# A minibinder for an Escallonia rubra ADP-ribosyl cyclase

Target sequence: MHEERTLRPLPPSVCYMATEPKYDVFICFRGRDCRDEFLPNLVKSLKGAGIVPFLDEDTEKGVGIRPQLLAAIEESWSSIIVMSKRFATATHCLGELEVILEKNKTSGHPVMPIFYRVDPSDVKKQKKEFKRAFTKHKKEERGDQVNRWKDALAEFGNLVGWVFPSPKYR

Starting binder sequence: DERERTIAEAKRVRDEARRAGEPGAEAIERALRQLEDPENDEETRSLYFYILELLIILYRFRQRRERR

Folding the sequences together gives this model.
């Protein structure tokens, strides 16, 4: 059976880092969107396999990306980004997305995109809930920052990743 | 074909982890059991298939790092 988004992971790039990362994978997600079975079971499976994830469970900080989160991304060999319905409402998630995609482009940091109950085209073109989020951000944030976040989502929406639920399994 | 290739690779990673005494073998075995369970619906099977793919990738990436 052919899936329209047959999503084989990109080959990991060999990237020689100045410091040895502590985490196998940084997981970028909006916690309020990801309470269902996918992410908890993935995390349980990773930990059970001895793969060390980093999850920022504290989504209440209320500021953009903090230096501690930047350090966690730098200390991670790879990233999983769980793109979800209301991901773009969380400015800290948008900040993490921007940093992770830049690290991918500049140093080959592996990125594993998960489109969690969202259509990649809606992410790329900022439709539906993504449009509503950016309508709000245009009122509350700097224009250059909003443009960078929109560009990051467009770039992310073009990545080959995992679309859940799979169209072929439904 | 692609599903079969993924399952075959998962079994190879499981066997490699088992020979190395690493915990990845049991995690992969559990995900394989969930994938093959006739009581699971298609969404649940999709979940565990994706978990298998991510486990393979991350295990292989870690394996390559440790050989350096």

The target is ADP-ribosyl cyclase/cyclic ADP-ribose hydrolase, or possibly one domain of it. The 68-residue binder lays its third helix across a hydrophobic surface that includes target Phe38, Leu42, Leu46, Met112, Trp162 and Phe164, with target Asp24 at one end and Arg117 at the other.

All structures and outcomes here come from computation, not from measurement. Each mutant carries substitutions in the binder and is compared with the parent, the best design so far.

## The edges of the site

Is Phe49Tyr a substitution to regret?

Result: Not really; predicted binding is unchanged. Phenylalanine only grazes target Tyr169, while tyrosine rests against it without evident benefit. The parent stays.

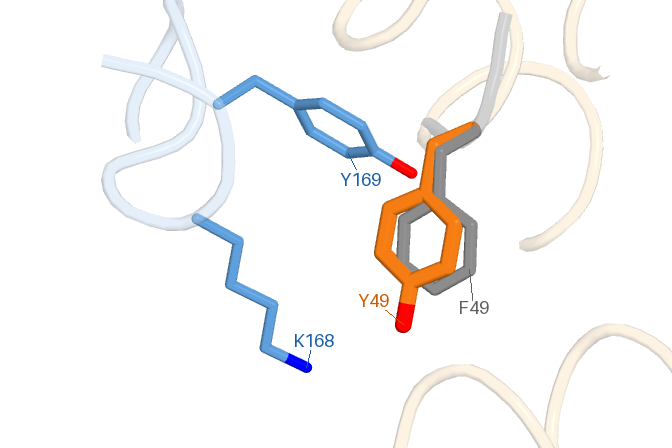
Phe49Tyr near target Lys168 and Tyr169, with the old side chain gray, the new one orange and target residues blue. Dashes in these pictures mark polar contacts in a single prediction; the text goes by what most predictions agree on, which may be fewer bonds.

Is the Phe61Ile/Arg62Leu mutant a worse binder than the parent?

Result: Yes, it is predicted to bind worse. Binder Ile61 keeps the contact with target Pro110 but loses Ser78. Binder Leu62 gives up a hydrogen bond to the target Gly50 backbone and sets a nonpolar group against charged Asp24. Either substitution could be responsible, and neither is kept.

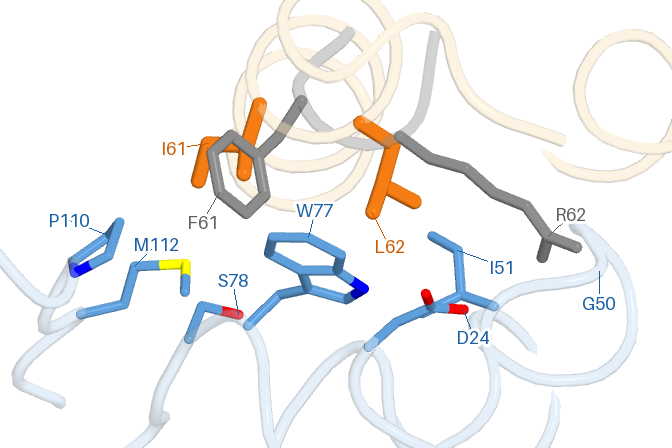
Phe61Ile/Arg62Leu with target Asp24, Gly50, Ser78 and Pro110.

Does Glu2Asp compromise binding?

Result: No, predicted binding matches the parent's. Neither acid makes a lasting target contact from helix 1, and the parent stays.

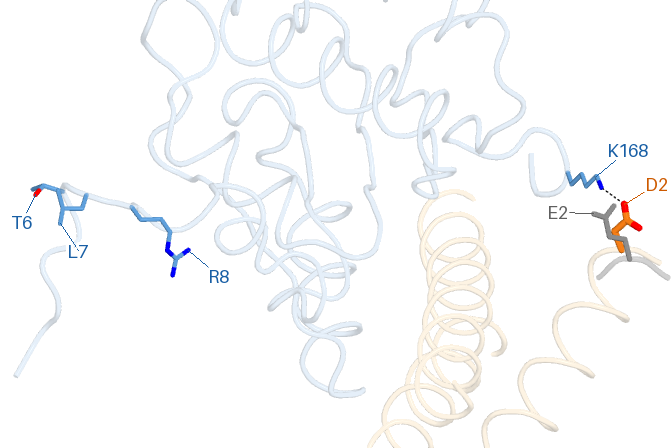
Glu2Asp with target Thr6, Leu7, Arg8 and Lys168.

Does Arg62Tyr damage the interface?

Result: Yes, predicted binding suffers greatly. Arginine's hydrogen bond to the target Gly50 backbone disappears, and tyrosine finds no stable partner. This suggests that a rigid ring cannot replace a flexible, charged donor here. The mutant is dropped.

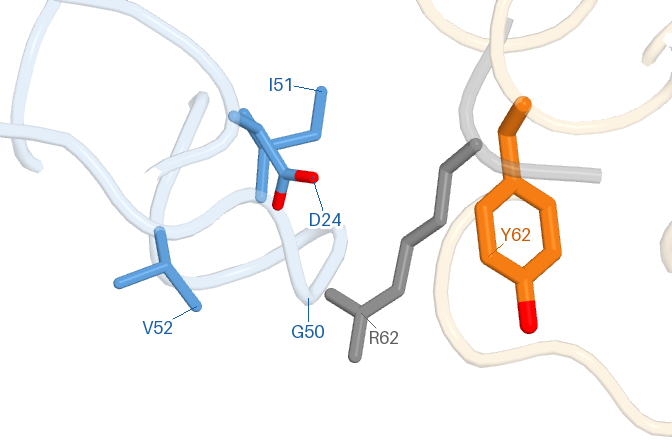
Arg62Tyr with target Asp24, Gly50 and Ile51.

How does Glu42Met alter the interaction?

Result: Its predicted strength is unaltered. Methionine lies against target Tyr169, which glutamate only brushes, but closer contact with this ring again brings no gain. The parent stays.

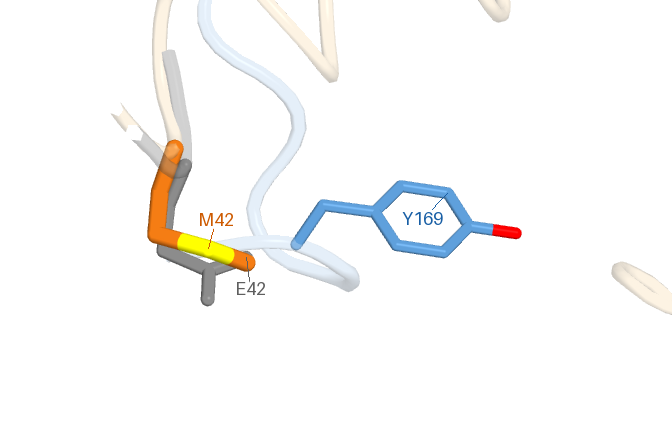
Glu42Met beside target Tyr169.

## The hydrophobic face and its flanks

Suppose Arg30Asn/Leu47Phe is present. Is the binder poorer?

Result: No, it is predicted to be about as good. Binder position 30 loses only a glancing contact with target Gly48. At binder position 47, phenylalanine keeps target Phe38 and Phe164 and trades Glu37 for Asn41 and Leu42. Binder Ile51 and Leu54 lose those last two partners, so packing seems merely redistributed. Neither substitution is kept.

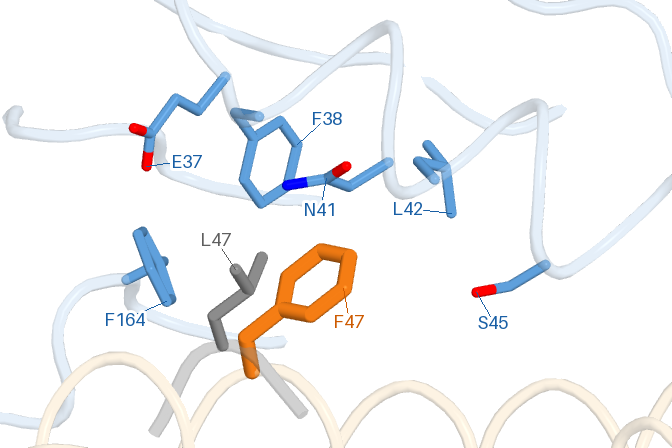
Leu47Phe among target Glu37, Phe38, Asn41, Leu42 and Phe164.

Would ordering Glu42Ser be cause for regret?

Result: Not really; computed binding is unchanged. Serine skims target Tyr169, as glutamate does, and also Arg170. This peripheral position appears tolerant, and the parent stays.

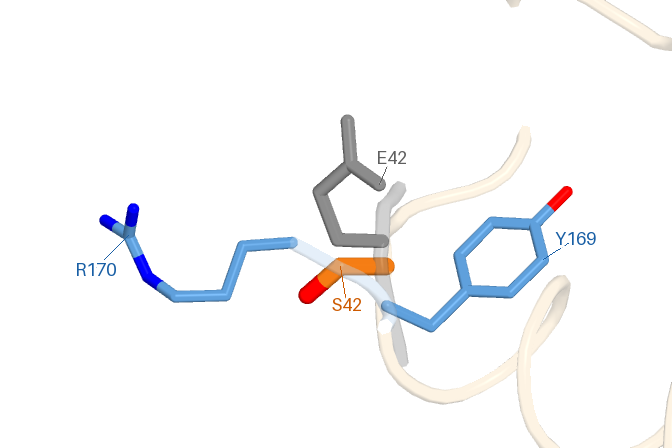
Glu42Ser near target Tyr169 and Arg170.

Does Glu2Ala/Leu58Tyr make a worse binder than the parent?

Result: Yes, predicted binding is worse. Binder position 2 still has no stable contact, so suspicion falls on 58, although it is not tested alone. Leucine there nestles among target Val25, Leu46, Ile51 and Met112. Tyrosine loses target Leu46, reaches Asp24 and hydrogen-bonds to Ser78, but may be too bulky for this hydrophobic patch. The mutant is dropped.

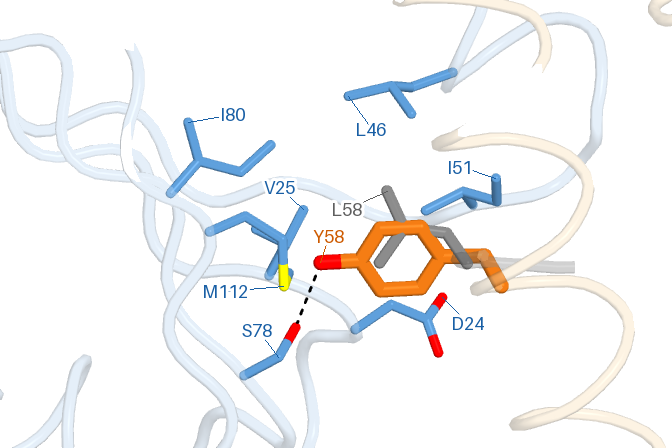
Leu58Tyr among target Asp24, Val25, Leu46, Ile51, Ser78 and Met112.

Does Leu47Val/Ile51Tyr compromise binding?

Result: Yes, the predicted loss is large. Binder Val47 keeps target Phe38 and Phe164 but loses Glu37. Binder Tyr51 retains target Asn41 and Leu42, adding packing on Phe38 and a hydrogen bond to its backbone. However, the binder shifts, and its Ser46 loses a hydrogen bond to the target Ser166 backbone. Tyrosine's bulk plausibly forces the move, though neither substitution is isolated. Both are discarded.

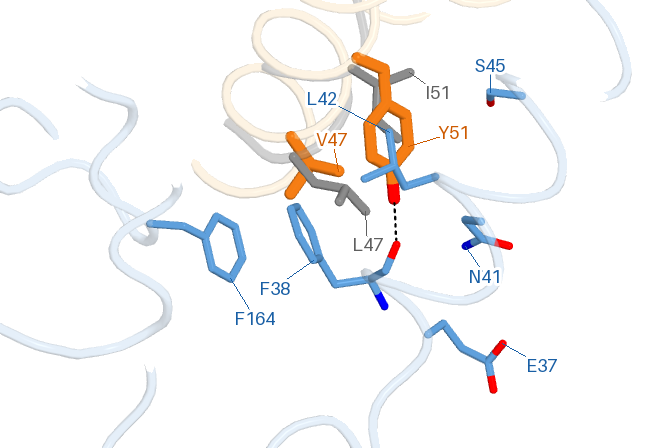
Leu47Val/Ile51Tyr with target Phe38, Asn41, Leu42 and Phe164.

Can you tell whether Leu47Ala damages the interface?

Result: It does not; binding is predicted to benefit. Alanine still touches target Phe38 and Phe164 while releasing Glu37. Withdrawing a nonpolar group from that acid may help, but the phenylalanine and valine mutants also lose this contact without improving, so contacts do not fully explain the gain. This mutant becomes the parent.

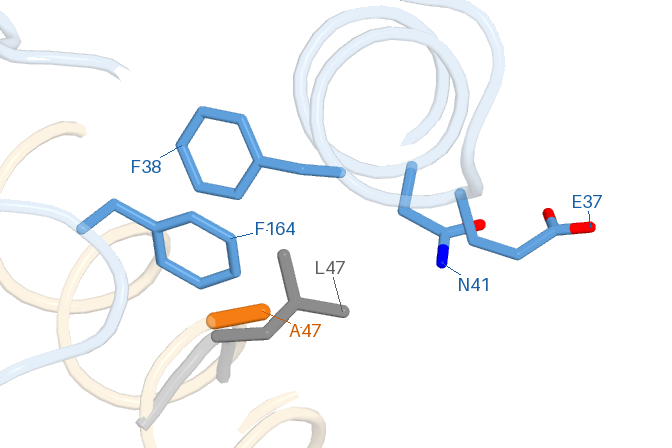
Leu47Ala with target Glu37, Phe38, Asn41 and Phe164.

## The polar rim and outer surface

How does Gly24Thr/Ser46Glu alter the interaction?

Result: The predicted interaction is enhanced. On binder helix 2, glycine hardly reaches target Ala49, whereas threonine presses against it and hydrogen-bonds to its backbone. Binder Glu46 keeps serine's bond to the target Ser166 backbone, adds one to its side chain, and trades packing on Tyr169 for Phe164, Pro165 and Ser166. Either substitution could help secure the rim, and both enter the new parent.

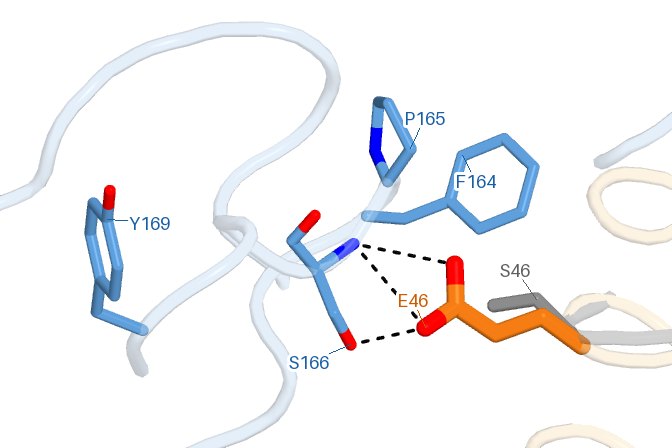
Ser46Glu with target Phe164, Pro165, Ser166 and Tyr169.

Suppose Arg45Lys is added. Does the binder become poorer?

Result: No, it is expected to bind about as well. Neither basic side chain holds a target contact, and the parent stays.

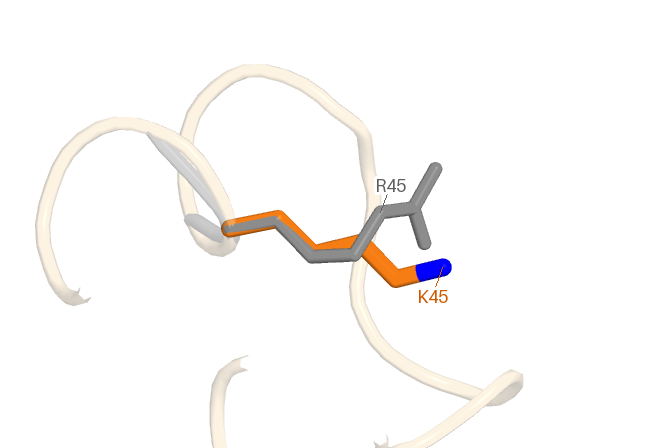
Arg45Lys, with no target residue near enough to draw.

Is Arg62Lys/Gln63Val a mutant you would regret ordering?

Result: Not really; modelled binding is unchanged. Binder Lys62 exchanges the hydrogen bond to target Gly50 for a salt bridge with Asp24, while position 63 stays unengaged. Given the leucine and tyrosine results, positive charge at 62 seems useful. The parent stays.

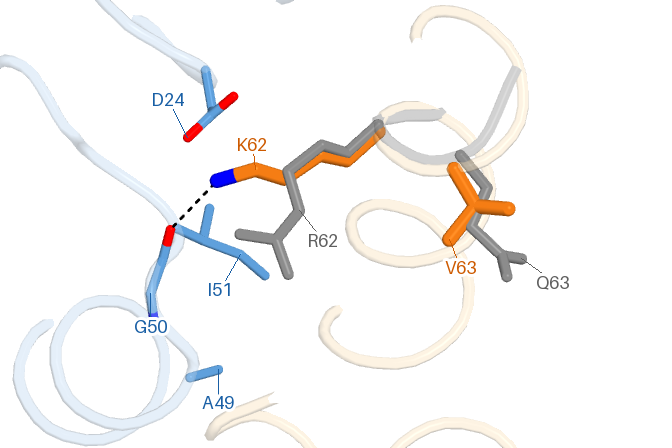
Arg62Lys/Gln63Val with target Asp24, Ala49 and Gly50.

Is the binder worse after Glu22Ser/Glu39Asp?

Result: No, it is predicted to bind about the same. Neither loop glutamate engages the target, nor does the new aspartate. Binder Ser22 grazes target Ala49, and binder Thr24 gains a backbone-to-backbone hydrogen bond with that residue, to no evident advantage. Neither substitution is kept.

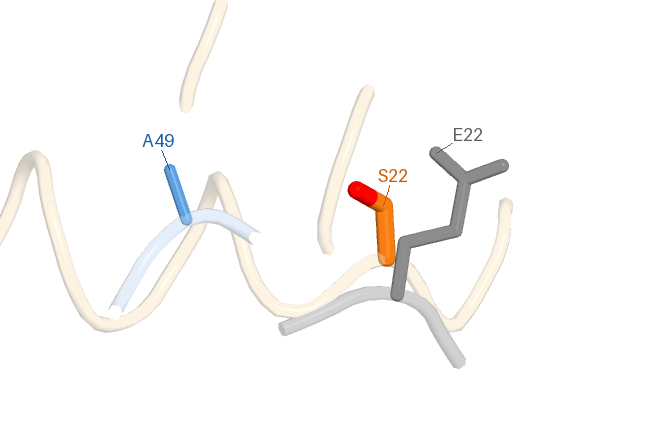
Glu22Ser near target Ala49.

Does Glu43His/Glu46Tyr compromise binding?

Result: Yes, predicted binding weakens. Binder His43 loses the salt bridge to target Arg117 and most contact with Phe164. Binder Tyr46 still touches target Ser166 but loses the hydrogen bonds to it, along with packing on Phe164 and Pro165. Either loss could explain the decline, and both glutamates stay.

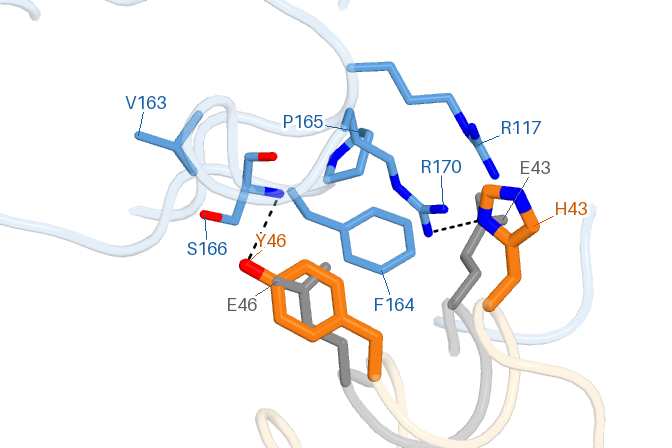
Glu43His/Glu46Tyr with target Arg117, Phe164, Pro165 and Ser166.

Does Tyr50Asp damage the interface?

Result: No, binding is predicted to hold. Tyrosine lies along target Trp162, Val163 and Phe164, hydrogen-bonding to the Val163 backbone and to Ser166. Aspartate keeps only target Trp162, against which binder Glu53 now also packs. The contacts do not explain why losing so much costs so little. The parent stays.

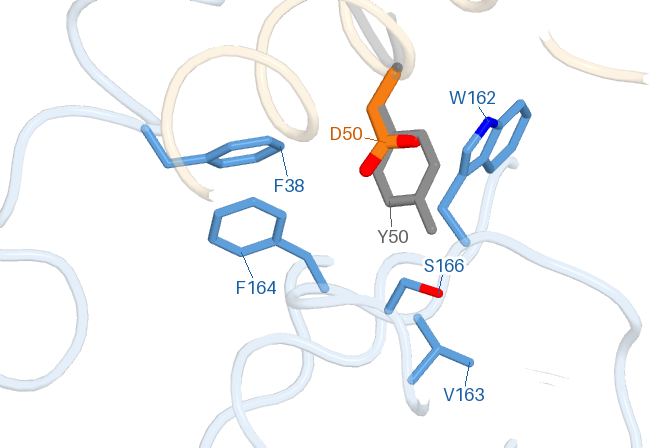
Tyr50Asp with target Trp162, Val163, Phe164 and Ser166.

## The whole interface

The best design carries Gly24Thr/Ser46Glu/Leu47Ala and is predicted to bind better than the starting binder, with a confidently modelled interface.

Final binder sequence: DERERTIAEAKRVRDEARRAGEPTAEAIERALRQLEDPENDEETREAYFYILELLIILYRFRQRRERR

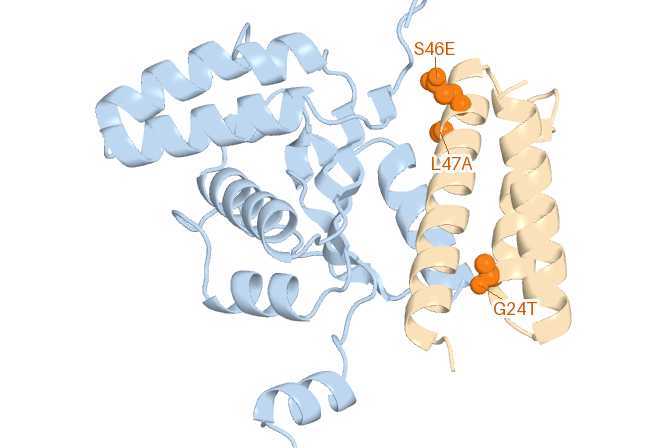
The final complex, with the target pale blue, the binder pale orange and the Gly24Thr/Ser46Glu/Leu47Ala side chains as orange spheres.

The predictions favor a helix with a largely aliphatic center. Binder Ile51, Leu54, Leu55, Ile57 and Leu58 cover the target's hydrophobic surface, with small alanine at 47 and Phe61 toward the far end. Positions 54, 55 and 57 are never varied, so their role is inferred from contacts alone.

Around that center, the predictions favor complementary polar groups. Binder Glu43 pairs with target Arg117, while arginine or lysine at 62 serves the target's Gly50 and Asp24 region, beside the salt bridge from untested binder Arg65. Binder Thr24 and Glu46, favored as a pair, hydrogen-bond to target Ala49 and Ser166 respectively. Binder positions 2, 42, 45, 49 and even 50 tolerate the single substitutions tried.

The predictions argue against tyrosine at 62 and, on evidence from paired substitutions, against tyrosine at 51 or 58, aliphatic residues at both 61 and 62, and replacing both acids at 43 and 46.